The target was an archaeal protein containing a translation initiation factor IF2/IF5 domain.

Target sequence: MLVIEINDKEYSELLDRAFSKLPTLEAEKSDFVIPTVESMVQGNKTIIRNMAIIADKARRDVSDIARYLSREFGVPTSMEDQRLVLTGKFAQEQLDKEIHKYFETYVICRECHKPDTHLENAGRGMLMLVCEACGARYGLKNY

Starting nanobody, numbered sequentially like the target: QVQLVESGGGLVQPGRSLRLSCAASGYSISFFTLAWYRQAPGKQRELVASINDEGSTDYADSVKGRFTISRDNGKNTVYLQMNSLKPEDTAVYYCNVLYTPYWGQGTQVTVSS

Computed backbone of the complex, before any changes:
């Protein structure tokens, strides 16, 4: 009978390779980070410089998020050179708050907590969130 | 600069209680979801409890009925009341503003006879 001797380093390397092939399912919720708003006040306007990054992270059109912000702040919005411009002076903290609220309400699935979702118009002032990861579907107020 | 500082950990006997606090500075927590996580030696960090800006709570099954998360927005602080502690609750406890990179450094809780 041949005894195969494996040193501690080889054993540790085998374990590392085995664990590196496991799915990373257990860390999904804690790994998703909502981008911090990058904004500046310029006169009577507030400019969000990274709106495209935020929209991309949400997998949404910038116009959808702009419509949400316009409604929540009660001000007009427009796009200027890839930047979102809000009429009025808003602190970065106020914008971060509303962006987080948007993600938690309209992007992140309440059942599986993954951000892989889309919205469908359900009529009568309602939206349907559809989770592409777990298949959950539920209604939300339109914005 | 955002800081989260946990406190209230310690060594206790099974069946006893502890109350953890997490004080935030440099950032208002009023409109965010706050969470407590824990990490035991050799294990992955797990969500223990969360509380949203409207006060709705969620708990891991292993702590339901024993742990209560609460918040005091006026003190910019989140709490975890831990009752009926078991050896399995031994871990470093972290507070977090959910979906942000803002974490505390952790407070050790050890439950042992």

All structures and effects described here were predicted by computation, and none was measured by experiment.

## Mutant 1: F31Y

The replacement F31Y added a hydroxyl to a CDR1 ring that rested against target K97. With F31Y, the binder likely ranked alongside the starting design, which remained the reference. The tyrosine still met K97, and a shift in pose brought binder Y99 against target K29. Either ring apparently suited the lysine's hydrocarbon stem.

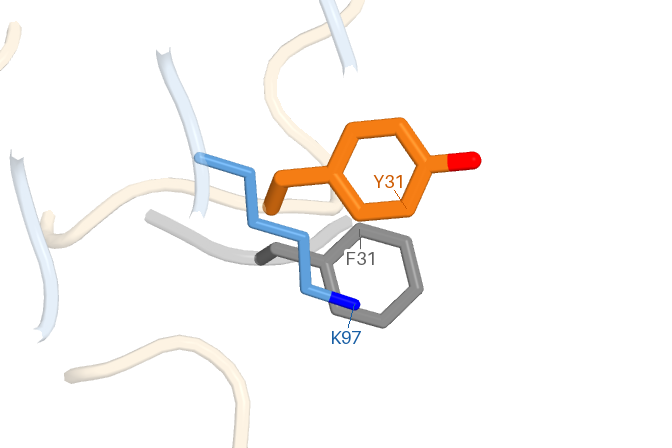
F31Y is shown beside target K97, with the old side chain gray, the new one orange and target residues blue. Here and below, any dashes link polar atoms that lie close in one sampled model; a bond that most other predictions lack is treated as absent in the text.

## Mutant 2: S28T and T100N

Binder S28, in CDR1, grazed target E93, while T100, in CDR3, grazed target V33 and H100. The sequence containing S28T and T100N was predicted to bind more tightly and became the reference.

The backbone of T28 formed a hydrogen bond to E93, and N100 added a light touch on target T36. The pose shifted, so that binder Y27 lay against E93 and hydrogen-bonded to target D96, and the backbone of binder L98 bonded to H100. Binder Y99 lost its packing against target E104. The added hydrogen bonds may explain the gain, but neither replacement could be credited alone.

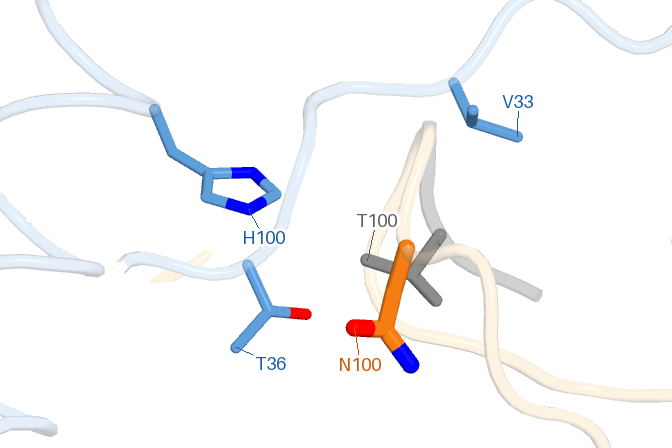
T100N is shown with target V33, T36 and H100.

## Mutant 3: L98I and Y99F

In CDR3, L98 bonded through its backbone to target H100. Its neighbor Y99 lay against target F32, V33, I34 and I108 and shared a backbone hydrogen bond with I34. The binder with L98I and Y99F was expected to bind far less avidly than the reference. No reliable complex emerged, leaving it unclear whether the branching of isoleucine or the missing hydroxyl mattered.

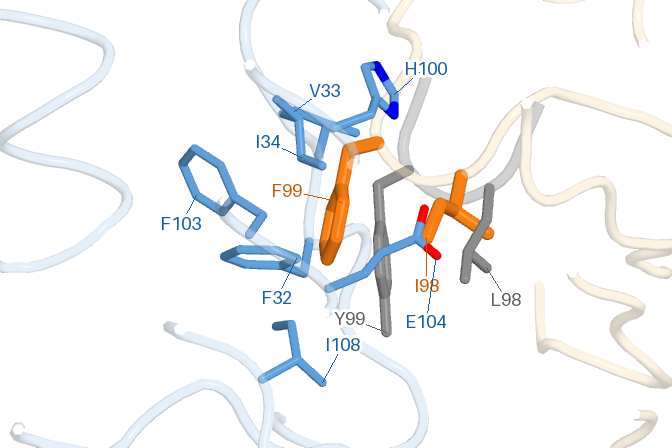
L98I and Y99F are overlaid on the reference pose near target F32, V33, I34, H100 and I108.

## Mutant 4: P101V

Binder P101, in CDR3, packed against target V33. Put simply, P101V made the modelled binder stick less tightly, and it was set aside. Valine still met V33, and binder F31 gained contact with target E93, but the bond from binder Y27 to target D96 disappeared. Proline restricts the backbone and may have held the loop in a favorable shape.

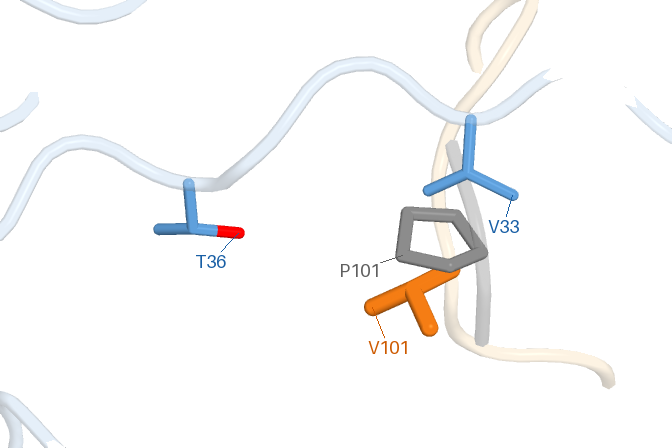
P101V is shown with target V33 and T36, with the old binder laid onto the new pose.

## Mutant 5: Y99F

This mutant removed only the hydroxyl of Y99, the CDR3 residue lying on target F32, V33, I34 and I108. In the Y99F variant, predicted recognition of the target was much poorer. It had no dependable pose, so Y99F alone was enough to account for mutant 3. The contacts did not explain why, since the tyrosine's hydrogen bond to I34 came from its backbone.

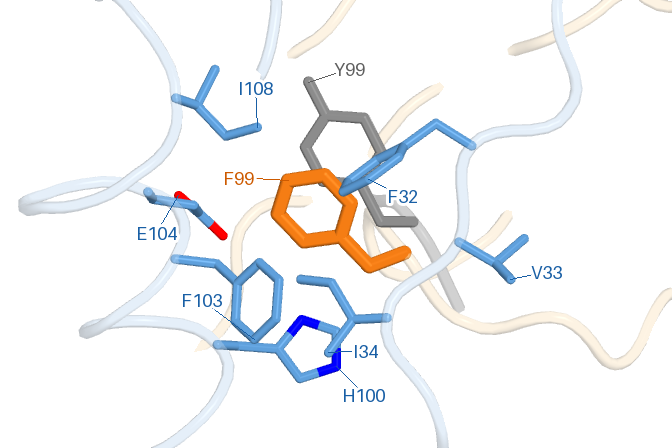
Y99F is overlaid on the reference pose near target F32, V33, I34 and I108.

## Mutant 6: T28S and F32Y

Both replacements lay in CDR1, where the T28 backbone bonded to target E93 and binder F32 packed against target D96, K97 and H100. Their probable effect on binding was a severe impairment. The mutant could not be placed with confidence, and the lost methyl at 28 could not be separated from the added hydroxyl at 32.

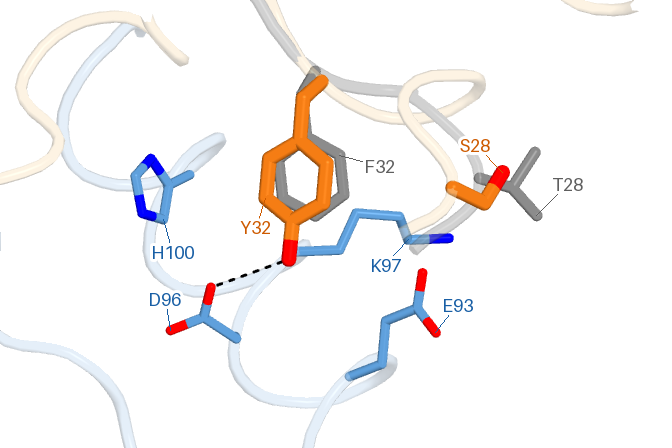
T28S and F32Y are shown with target E93, D96, K97 and H100.

## Mutant 7: F32Y and D58N

Here the replacement of binder F32, which lay on target D96, K97 and H100, was paired with one at D58, a CDR2 residue hydrogen-bonded to target H113. With F32Y and D58N, the binder likely ranked far below the reference.

In a shifted pose, Y32 kept K97 and H100 and hydrogen-bonded to D96, while binder Y27 lost its own bond to D96. The uncharged N58 made no lasting contact. The two tyrosines may have competed for one aspartate, although D58N could also have been responsible.

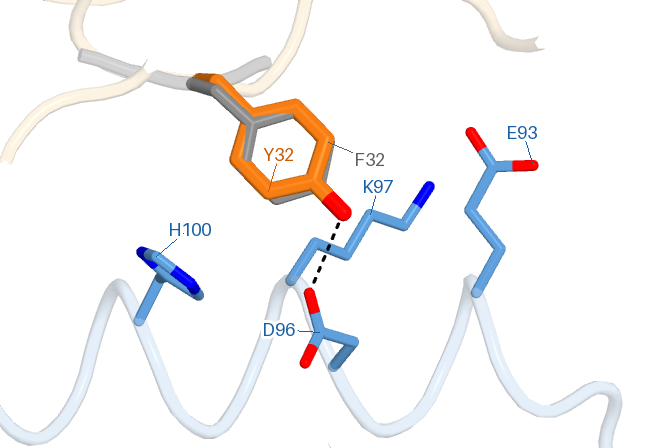
F32Y is shown with target E93, D96, K97 and H100.

## Mutant 8: L34M

Binder L34, in CDR1, had no persistent contact with the target. The sequence containing L34M was predicted to bind more tightly and became the reference, retaining T28 and N100. Methionine made no persistent contact either, so the interface offered no direct explanation. This position usually faces the nanobody core, where a more flexible side chain may have adjusted the support beneath CDR1.

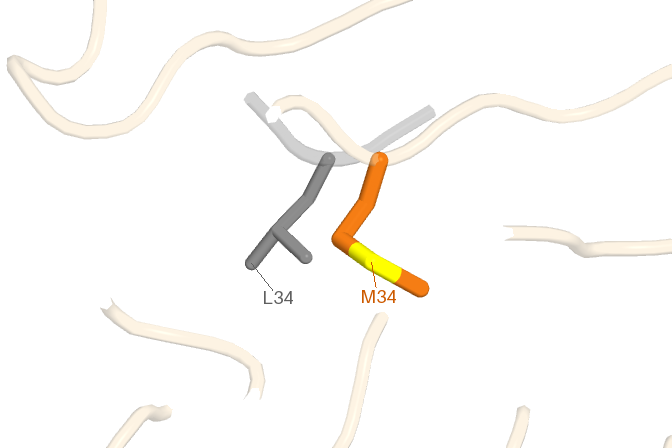
L34M is shown with no target residue close enough to be drawn.

## Mutant 9: Y27F and D53W

Y27, in CDR1, lay against target E93 and D96 and hydrogen-bonded to the latter. D53, in CDR2, formed a salt bridge with target K101. The binder with Y27F and D53W was expected to bind far less avidly than the reference, and it yielded no credible pose. Two polar groups had gone and a bulky indole had arrived, and any of these changes could have contributed.

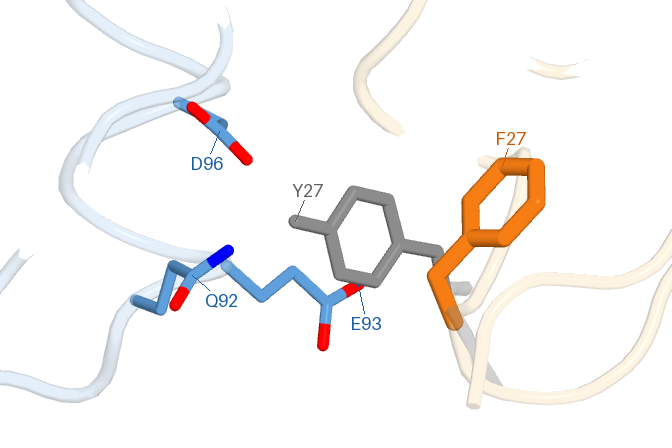
Y27F is overlaid on the reference pose near target Q92, E93 and D96.

## Mutant 10: F32L

In the current reference, binder F32 touched E93, D96, K97 and H100 along a target helix. Put simply, F32L was predicted to make the binder stick far less tightly. No convincing complex was found. Leucine is hydrophobic too, so the broad, flat face of phenylalanine probably mattered for spanning these residues.

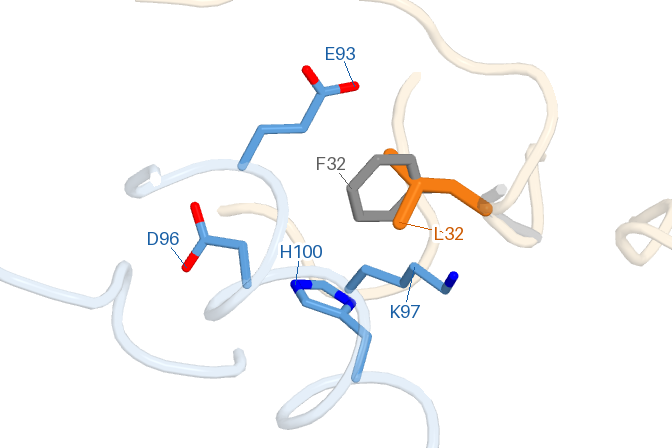
F32L is overlaid on the reference pose near target E93, D96, K97 and H100.

## Mutant 11: F31L and T33S

In CDR1, F31 rested on target K97 and T33 hydrogen-bonded to target E104. In the variant with F31L and T33S, computed recognition was much poorer, and the pose was uncertain. Serine retained a hydroxyl, so the cause may have been the lost ring at 31, the lost methyl that helped orient the hydroxyl at 33, or both.

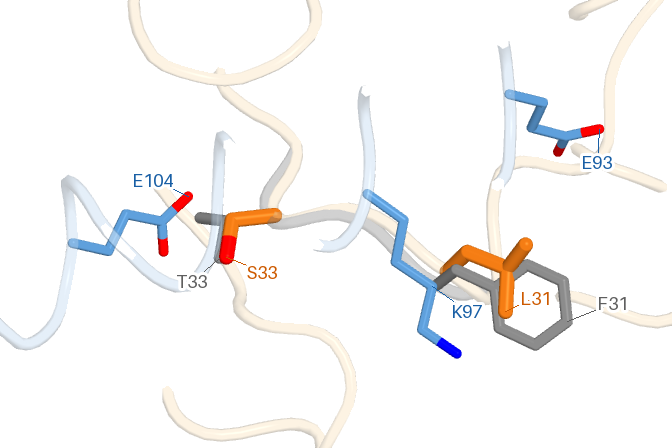
F31L and T33S are overlaid on the reference pose near target E93, K97 and E104.

## Mutant 12: Y27R and L98D

These replacements put charges at binder Y27, which met target E93 and D96, and at binder L98, whose backbone bonded to target H100. The probable result was a severe impairment of binding, with no trustworthy pose. Arginine might complement the two acids, but it lacked the ring, and aspartate may have disturbed the packing of CDR3. Their separate effects remained unknown.

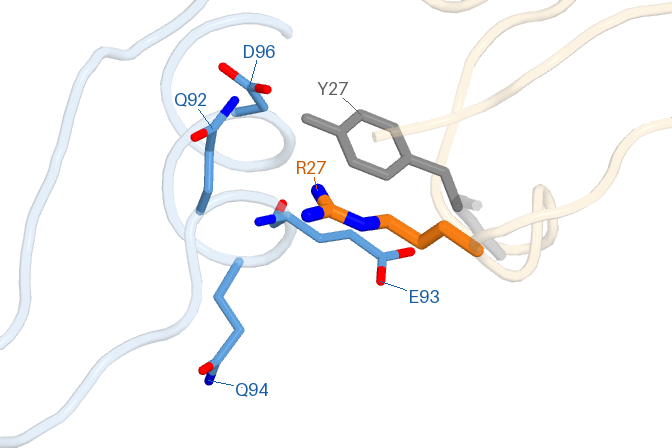
Y27R is overlaid on the reference pose near target Q92, E93, Q94 and D96.

## Mutant 13: Y99K

Binder Y99 covered the nonpolar patch of target F32, V33, I34 and I108. With Y99K, the binder likely ranked far below the reference. It found no reliable placement, plausibly because a flexible, charged chain was a poor substitute for tyrosine on that surface.

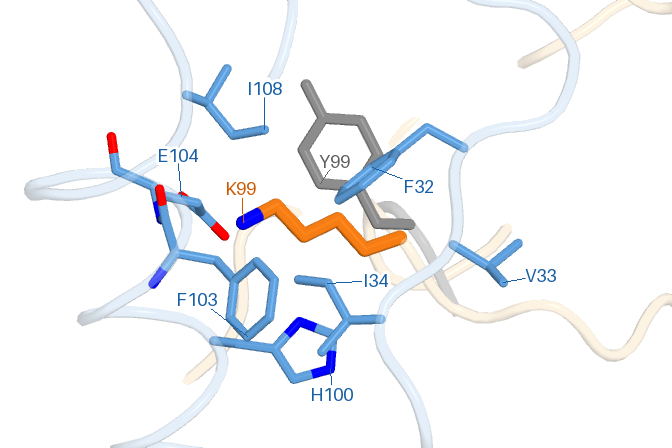
Y99K is overlaid on the reference pose near target F32, V33, I34 and I108.

## Mutant 14: D53Y

This CDR2 replacement exchanged the acid paired with target K101 for an aromatic residue. The sequence containing D53Y was predicted to bind with about the same tightness, and the reference was kept.

Y53 packed against K101 in a shifted pose. Binder Y27 lost its contacts with target E93 and D96, while binder T28 gained a hydrogen bond to E93 and F31 came to rest against it. The gains seemingly offset the losses, suggesting that neither the salt bridge nor the Y27 bond was indispensable.

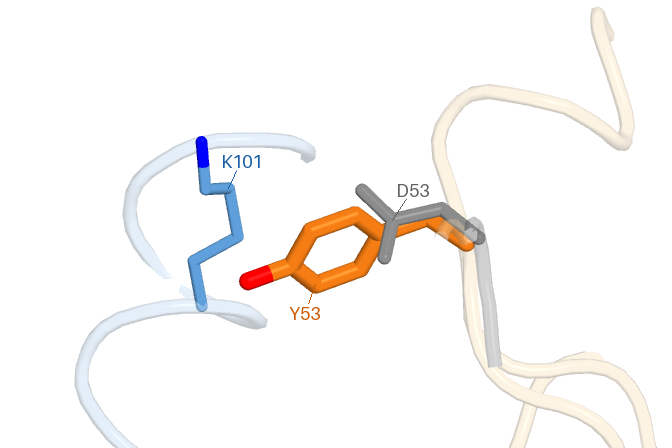
D53Y is shown with target K101, with the old binder laid onto the new pose.

## Mutant 15: D53E

D53E lengthened the binder's partner for target K101 by one methylene while preserving its charge. This binder was expected to bind far less avidly than the reference and gave no dependable complex. The longer acid may have been badly positioned, but size alone could not explain the result, because tyrosine had been tolerated.

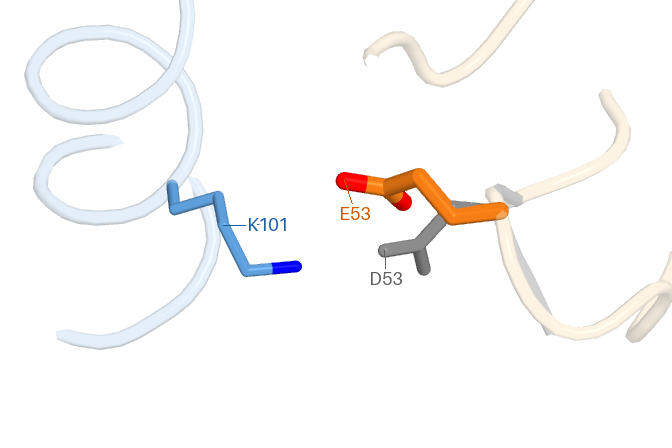
D53E is overlaid on the reference pose near target K101.

## Mutant 16: Y99P

Besides covering the nonpolar patch, binder Y99 paired its backbone with that of target I34. Put simply, Y99P was predicted to make the binder stick far less tightly. Its pose was unresolved. Proline lacks both the phenolic side chain and a backbone NH, so it may have disrupted packing and pairing together.

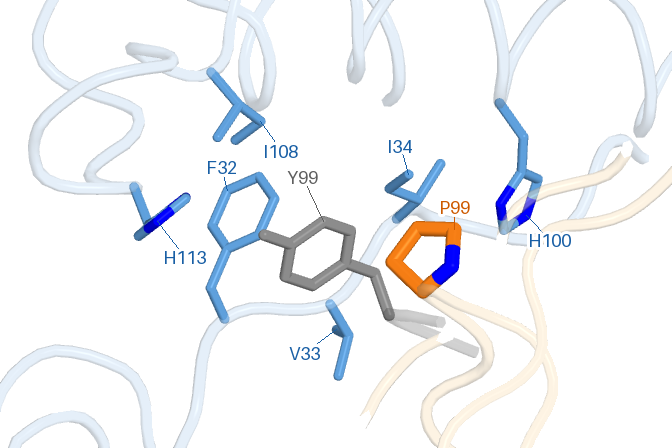
Y99P is overlaid on the reference pose near target F32, V33, I34 and I108.

## Mutant 17: T33N and P101V

Binder T33 hydrogen-bonded to target E104, and binder P101 lay against target V33. In the variant with T33N and P101V, predicted recognition was much poorer, with no credible pose. P101V alone had cost less in an earlier reference, which hinted that asparagine added to the damage, perhaps by presenting its donor at the wrong distance from E104.

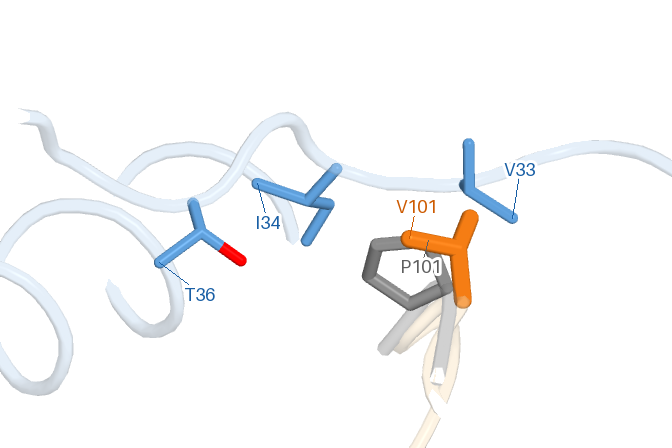
P101V is overlaid on the reference pose near target V33, I34 and T36.

## Mutant 18: Y99N

Y99N placed a small amide at the CDR3 position that met target F32, V33, I34 and I108. Its probable effect on binding was a severe impairment, and no reliable complex formed in the model. Taken with the phenylalanine, lysine and proline mutants, this suggested that neither polarity nor a ring was sufficient and that the whole tyrosine was needed.

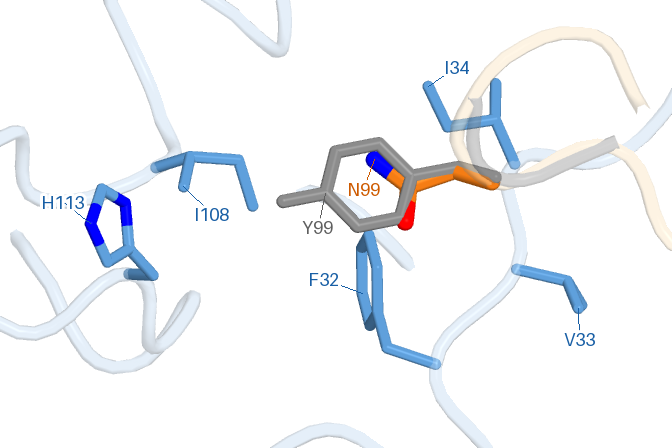
Y99N is overlaid on the reference pose near target F32, V33, I34 and I108.

## The final design and the target's preferences

The best design was mutant 8, carrying S28T, T100N and L34M. It was predicted to bind far better than the starting design, although its modelled interface was only moderately confident.

Final sequence: QVQLVESGGGLVQPGRSLRLSCAASGYTISFFTMAWYRQAPGKQRELVASINDEGSTDYADSVKGRFTISRDNGKNTVYLQMNSLKPEDTAVYYCNVLYNPYWGQGTQVTVSS

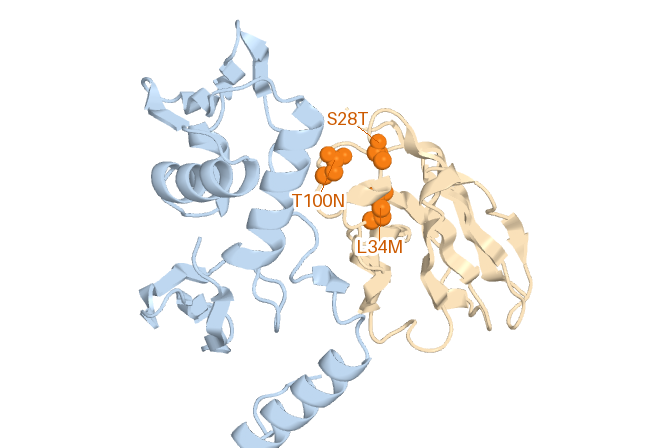
The final complex is shown with the target pale blue, the binder pale orange and the side chains that differ from the start as orange spheres.

The predictions favored a binder that engaged two surfaces. Along the target helix from E93 to E104, they favored aromatic residues in CDR1: Y27 against E93 and D96, phenylalanine or tyrosine at 31 against K97, and phenylalanine at 32 spanning E93 to H100. Hydrogen bonds from binder T33 to E104, and from the backbones of T28 and L98 to E93 and H100, surrounded these rings. Target K101 accepted either an aspartate or a tyrosine at binder position 53.

On the nonpolar patch of target F32, V33, I34 and I108, the predictions favored tyrosine at binder position 99, with its backbone paired to I34, and proline at 101. They also favored methionine at binder position 34, and T28 and N100 as a pair.

They argued against every tested replacement of Y99, leucine at binder position 32, glutamate at 53 and valine at 101. Tyrosine at 32 and changes at 27, 33, 58 and 98 fared badly only in combinations, so their individual costs remained uncertain. Chemical similarity was an unreliable guide, since even Y99F and D53E brought large predicted losses.